Substitutions in a nanobody directed at Cas2

The target is the CRISPR-associated protein Cas2 from Bacillales: MNRVAVITVGKTHSGKTTFAKALERQLANAIVVDQDNHAEILKTYYPVLVPKEGANAIKYALTQTIVDHAVDQTDCHVISCNANRNRQGRLKLLDFYRSKGFTTILVNFDMADELLETRIDQSGRDTSILRTVSSFHDVLKRQQAESIDNPGVTPTPDEADYLIHVANEQQVEAAISDIIIIASRGNGS

The starting nanobody, numbered sequentially along its chain, is: QVQLQESGGGLVQAGGSLRLSCTTSGFGISEYVMSWFRQAPGEEREFVGEILGRLGITRYADSVKGRFTISRDNAKNTFYLQMNSLKTEDTAVYYCARRKYVGGGFHEEYRDPWGQGTQVTVSS

Folding the sequences together gives this model.
Amino acid sequence: MNRVAVITVGKTHSGKTTFAKALERQLANAIVVDQDNHAEILKTYYPVLVPKEGANAIKYALTQTIVDHAVDQTDCHVISCNANRNRQGRLKLLDFYRSKGFTTILVNFDMADELLETRIDQSGRDTSILRTVSSFHDVLKRQQAESIDNPGVTPTPDEADYLIHVANEQQVEAAISDIIIIASRGNGS
Amino acid sequence: QVQLQESGGGLVQAGGSLRLSCTTSGFGISEYVMSWFRQAPGEEREFVGEILGRLGITRYADSVKGRFTISRDNAKNTFYLQMNSLKTEDTAVYYCARRKYVGGGFHEEYRDPWGQGTQVTVSS
Repeated sequence: MNRVAVITVGKTHSGKTTFAKALERQLANAIVVDQDNHAEILKTYYPVLVPKEGANAIKYALTQTIVDHAVDQTDCHVISCNANRNRQGRLKLLDFYRSKGFTTILVNFDMADELLETRIDQSGRDTSILRTVSSFHDVLKRQQAESIDNPGVTPTPDEADYLIHVANEQQVEAAISDIIIIASRGNGS
Repeated sequence: QVQLQESGGGLVQAGGSLRLSCTTSGFGISEYVMSWFRQAPGEEREFVGEILGRLGITRYADSVKGRFTISRDNAKNTFYLQMNSLKTEDTAVYYCARRKYVGGGFHEEYRDPWGQGTQVTVSS
């Protein structure tokens, strides 16, 4: 079976979540795994369990539980919607899905920083999921510094079976269409 | 009517370069997975590489990765295989194909009959 694992790469407010939701609606039998949704559940219903600092172990455990069920107990495609800008972590994630027989697709969101700042200013995203900073502008500043200090945050074609770059909204629709083509290669009916 | 025609083959010395063309008609190449295959004498036909989708996403067999490049010209309804750093083991008849979207892997049903192909011979 040709299951696809779609892994987003990009700074905050680059359109990853909008893309992931649109792909989930159009790609049959797919699930979005978004750690921000898991953070929201924990903050809403289990706030005492959420650490104020350090590794958010319960969020990662919840995320891994959902991933393991999707991978081992279903035939779903998986859309991993995160920043994924740390190269070692990204390669480990890709290796995990590859070891489970998935075709791996990286989708890199390469938005101009000025556009990201405008999107943050216009966004109503809930800042309560932020633990170590108080605003999404602070998240963006950290991600900009990471780009300067670590050239490996941008994925290269050898990391996955497919690499797609998205810099604007027109390219989002084309990327979704192309992913559906890739996934259809394993759809036998 | 759908047609695919390979061209550009020939004799080349090892380390040289050659560019193959696949001219198509009857469909828009950006709507399909377009692939190159090759077959050496006595061997099974093997996947070389492909280009797909509106964004022109490419993938290559490990044996040619870094040496071969696929591109296309949608206006001319043609896609290309640029072969660099050629080796004697690249000697084969090369075929282009329009892949069927159903079924995975490189042992595929393709939508059109195999053509004559174009011979590439790499001499030492």

Every structure and binding outcome described here is computed, and none has been measured.

The first variant has asparagine in place of Gly56, a CDR2 residue with no lasting target contact. Predicted binding comes out about equal to that of the starting design, which remains the reference, meaning the best design so far. Asparagine makes no steady contact either, although binder His107 now meets target Arg185.

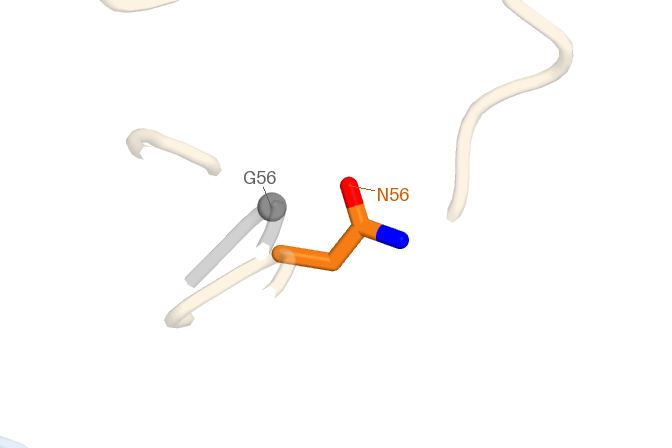
Asparagine (orange) replaces Gly56 (gray), with no target residue (blue in other close-ups) near enough to draw. These views use one predicted model apiece and draw its polar contacts as dashes; the text goes by what most predictions agree on, which may be fewer bonds.

Valine is next put in place of Gly103, which grazes target Arg185 and Gly186 from CDR3. The substitution weakens predicted affinity. The complex cannot be modelled with confidence, so a lack of room for valine is only a conjecture.

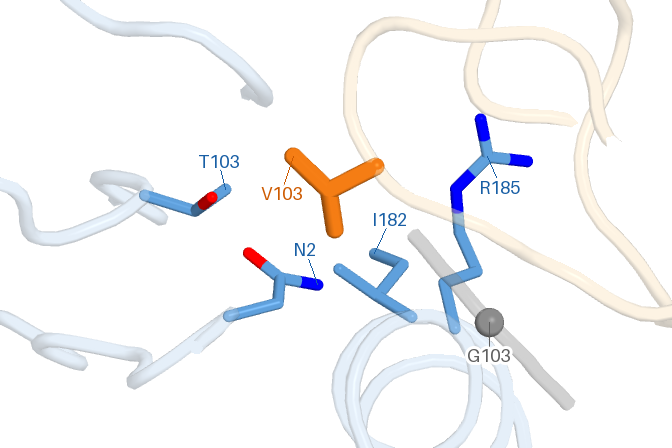
Valine in place of Gly103, overlaid on the reference pose near target Ile182 and Arg185.

In CDR2, leucine replaces Ile57, which lies against target Tyr162, Ile164 and Asp178, and glutamate replaces Arg59, which hydrogen-bonds to that tyrosine. In terms of predicted binding, the pair is a step backward. No reliable pose emerges, and the two effects cannot be separated.

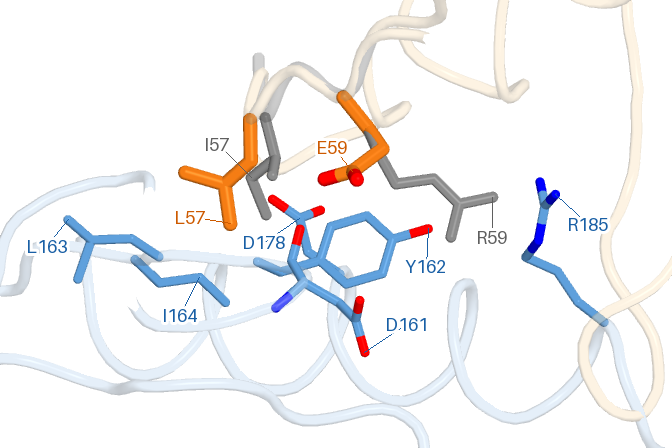
Leucine and glutamate in place of Ile57 and Arg59, overlaid on the reference pose near target Asp161, Tyr162 and Ile164.

Another variant has only proline in place of Ile57, over the same three target residues. Binding is predicted to be far stronger, and this becomes the reference. Proline keeps all three contacts, while binder Leu55 gains target Ile164 and binder Phe106 gains target Arg185. Its ring restricts the backbone and may hold CDR2 in a shape that suits this surface.

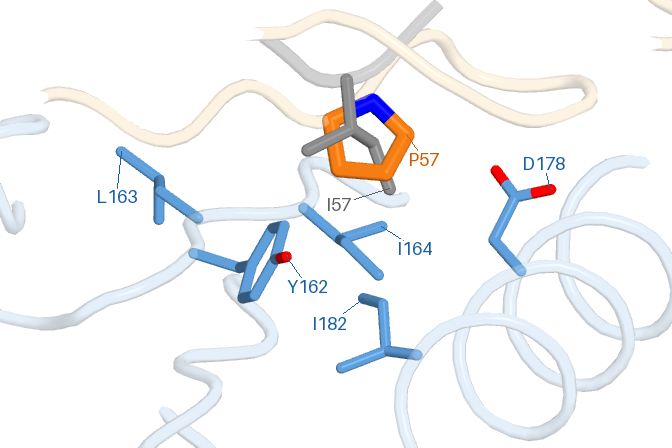
Proline in place of Ile57, beside target Tyr162, Ile164 and Asp178.

Isoleucine then replaces Val33 of CDR1, which brushes target Arg185, and tyrosine replaces Arg111 of CDR3, which has no stable contact. The pair improves predicted affinity and is carried forward. Ile33 rests on target Ile181 and Arg185, while Tyr111 finds no steady partner. The pose shifts: binder Arg59 trades its hydrogen bond to target Tyr162 for a salt bridge with target Asp161, and binder Leu55 and Tyr101 leave target Ile164 and Ile181, respectively. Isoleucine's extra carbon may improve packing, but neither substitution is tested alone.

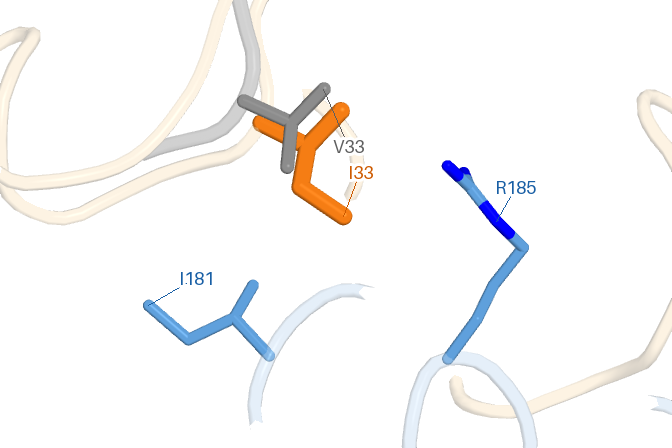
Isoleucine in place of Val33, beside target Ile181 and Arg185.

The next variant has tyrosine in place of Gly53 and arginine in place of Thr58, both in CDR2. The glycine lightly touches target Asp178 and Ile181, and the threonine target Asp161 and Tyr162. For modelled binding, this is a large step backward. Tyr53 takes over target Ile181 from binder Ile33, Arg58 makes only glancing contacts, and binder Arg54 exchanges its backbone hydrogen bond to target Asp178 for contacts with target Ser177. The added bulk may unseat the loop.

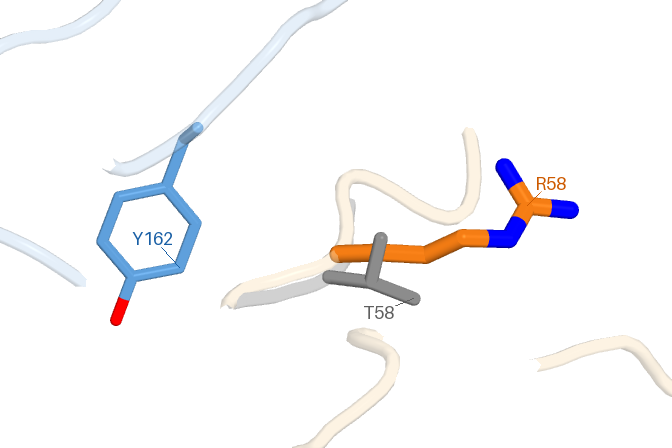
Arginine in place of Thr58, beside target Tyr162.

Binder Arg59 lies against target Tyr162 and pairs with target Asp161. With histidine in its place, predicted binding comes out far weaker. Histidine touches both residues and hydrogen-bonds to the aspartate's backbone, and framework Lys65 gains contacts with target Asp158 and Ala160. These apparently cannot make up for arginine's reach and positive charge.

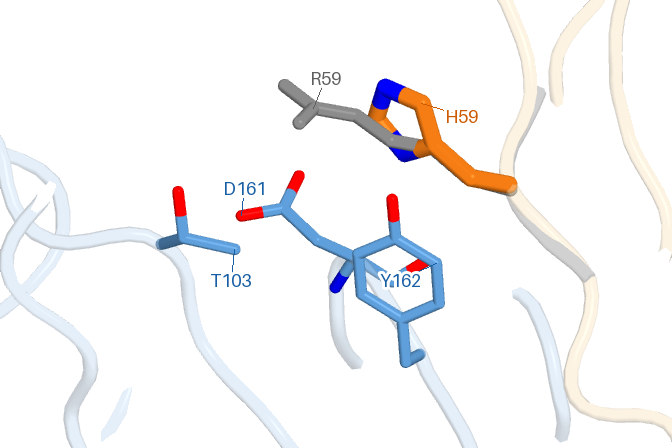
Histidine in place of Arg59, beside target Asp161 and Tyr162.

In CDR3, tryptophan replaces Val102, which rests on target Gly186, and glutamate replaces Gly105, which skims target Arg185. Together they greatly weaken predicted affinity. Trp102 lies on target Ser184, and Glu105 has no steady partner. Either larger residue might hinder the loop's close approach.

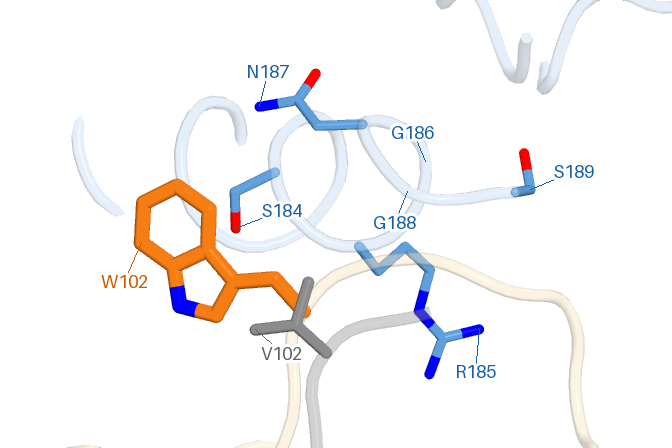
Tryptophan in place of Val102, beside target Ser184 through Ser189.

Tyrosines are next placed at both Arg54 in CDR2 and Arg99 in CDR3. The first arginine contacts target Ala174 and bonds through its backbone to target Asp178, while the second lies against the like-charged target Arg185. In terms of predicted binding, the variant falls far behind the reference. The contacts do not explain this, since the tyrosines retain the packing and backbone bond, and Tyr54 adds target Ser177.

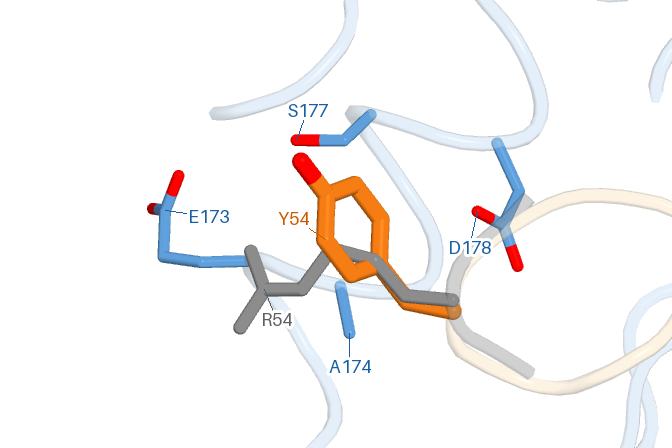
Tyrosine in place of Arg54, beside target Ala174, Ser177 and Asp178.

Binder Thr58 makes only faint contact with target Asp161 and Tyr162. With tyrosine in its place, computed binding comes out far weaker. There is no dependable pose to inspect, but an aromatic ring may be too large for this part of CDR2.

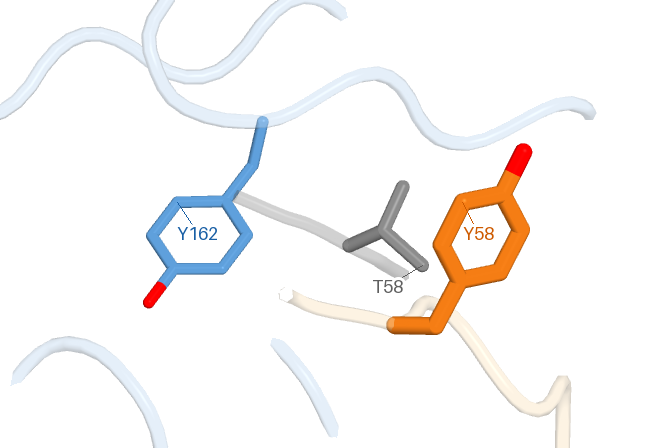
Tyrosine in place of Thr58, beside target Tyr162.

Leucine then takes the place of Phe106, a CDR3 residue that only brushes target Arg185 in the reference. This sharply lowers predicted affinity. Leucine touches the arginine just as lightly, but binder Arg59 loses its salt bridge to target Asp161. The ring may therefore act indirectly, by supporting the loop or the overall pose.

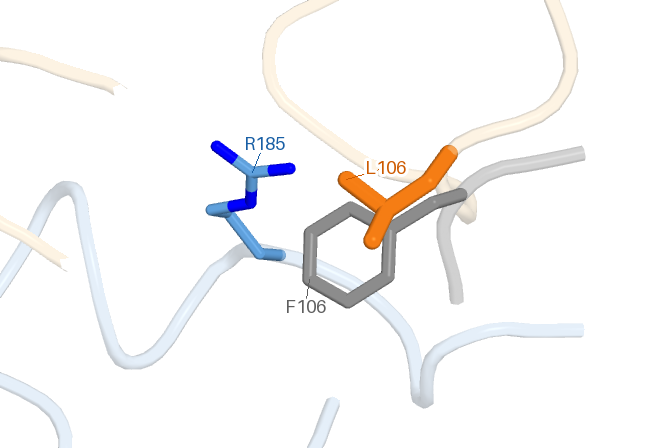
Leucine in place of Phe106, beside target Arg185.

Nearby, serine replaces Gly105, which grazes target Arg185. For predicted binding, this is a step backward. Like glutamate before it, serine finds no steady contact, so it may sacrifice glycine's backbone freedom for nothing in return.

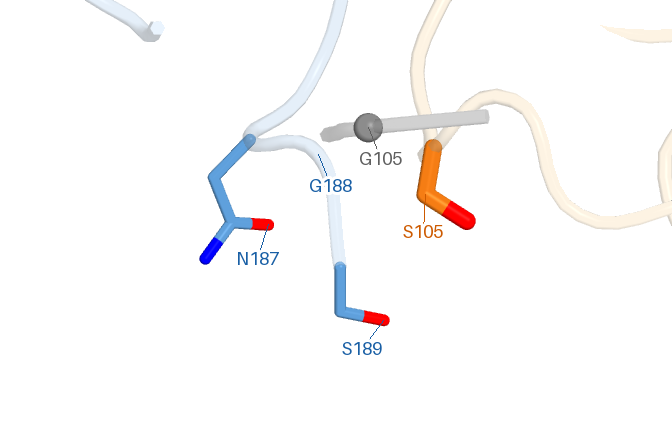
Serine in place of Gly105, beside target Asn187, Gly188 and Ser189.

Leu55 of CDR2 sits on a target helix at Gln171, Ala174 and Ala175, with its backbone bonded to target Asp178. With isoleucine in its place, binding is predicted to be far weaker. No trustworthy pose results, though branching nearer the backbone could plausibly spoil a close fit against the small alanines.

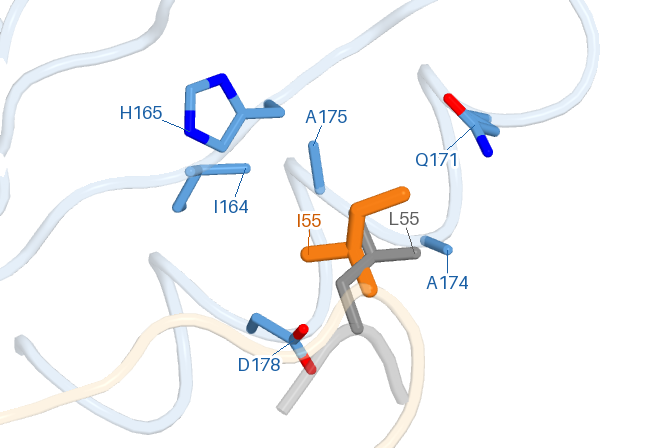
Isoleucine in place of Leu55, beside target Gln171, Ala174, Ala175 and Asp178.

Leucine is next put in place of Arg99, which presses on the positively charged target Arg185. The substitution improves predicted affinity and joins the reference. Leucine keeps the packing, binder Val102 gains target Ser184, and the backbones of binder Gly103 and Gly104 bond to target Gly186 and Arg185, respectively. Relief of charge repulsion probably lets CDR3 settle closer. Tyrosine also removes this charge, but it is bulkier and appears only alongside a second substitution.

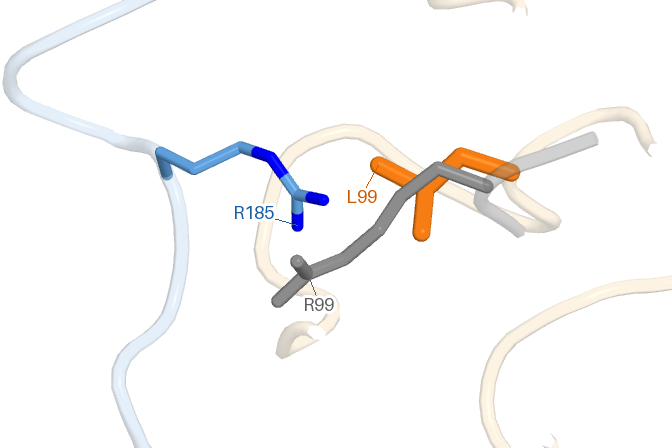
Leucine in place of Arg99, beside target Arg185.

Isoleucine then returns in place of Pro57, over target Tyr162, Ile164 and Asp178, while leucine replaces Gly104, whose backbone bonds to target Arg185 and Gly186. In terms of modelled binding, this is a large loss, and the pose is uncertain. The earlier comparison at position 57 suggests that losing proline contributes, while the effect of Leu104 is unknown.

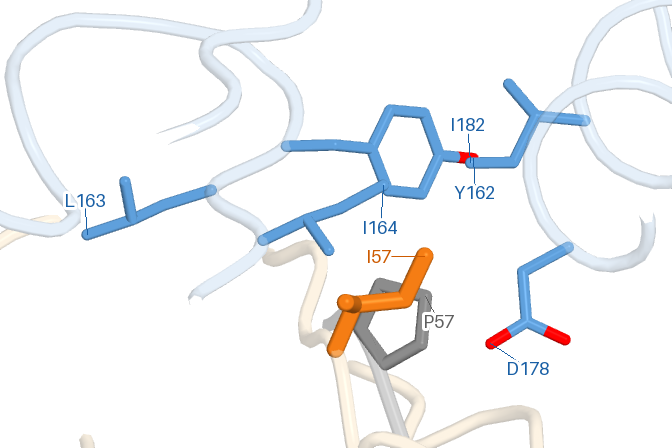
Isoleucine in place of Pro57, beside target Tyr162, Ile164 and Asp178.

Methionine replaces Thr58, at the margin of the CDR2 contact, and threonine replaces Gly103, whose backbone bonds to that of target Gly186. With both, predicted binding comes out far weaker, and no reliable pose is found. Each position also fares poorly with a larger residue in a single substitution, so either could be responsible.

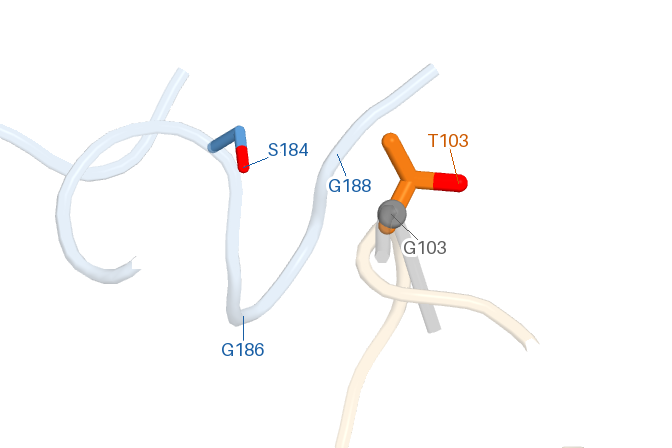
Threonine in place of Gly103, beside target Ser184, Gly186 and Gly188.

The best design overall carries Ile33, Pro57, Leu99 and Tyr111. Its interface is modelled with confidence, and it is predicted to bind far better than the starting nanobody. Its sequence is: QVQLQESGGGLVQAGGSLRLSCTTSGFGISEYIMSWFRQAPGEEREFVGEILGRLGPTRYADSVKGRFTISRDNAKNTFYLQMNSLKTEDTAVYYCARLKYVGGGFHEEYYDPWGQGTQVTVSS

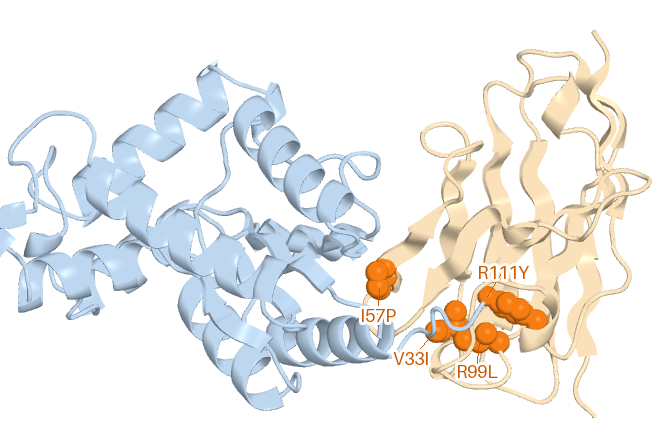
The whole final complex, with the target pale blue, the binder pale orange and side chains that differ from the start as orange spheres.

The predictions favor a binder that covers two adjoining parts of Cas2. The first comprises the target strand bearing Tyr162 and Ile164 and the helical surface from Gln171 to Ile182. Here CDR2 does best with a rigid proline at 57 and leucine at 55, and the backbones of binder residues 54 and 55 bond to target Asp178. Binder Leu52 and Ile33 add aliphatic packing on target Ile181. Arginine is preferred to histidine at 59, although the best design shows only its packing on target Tyr162, without the salt bridge.

The second part is the target loop at Arg185 and Gly186. Its arginine is met by an uncharged leucine at binder position 99, a salt bridge from binder Glu50, a hydrogen bond from binder Tyr111 and the ring of binder Phe106, while CDR3 glycines 103 to 105 bond to the loop through their backbones. The predictions argue against a positive charge at 99, side chains added to this glycine stretch, larger residues at 58, and even the seemingly mild exchanges of Leu55 for isoleucine and Phe106 for leucine.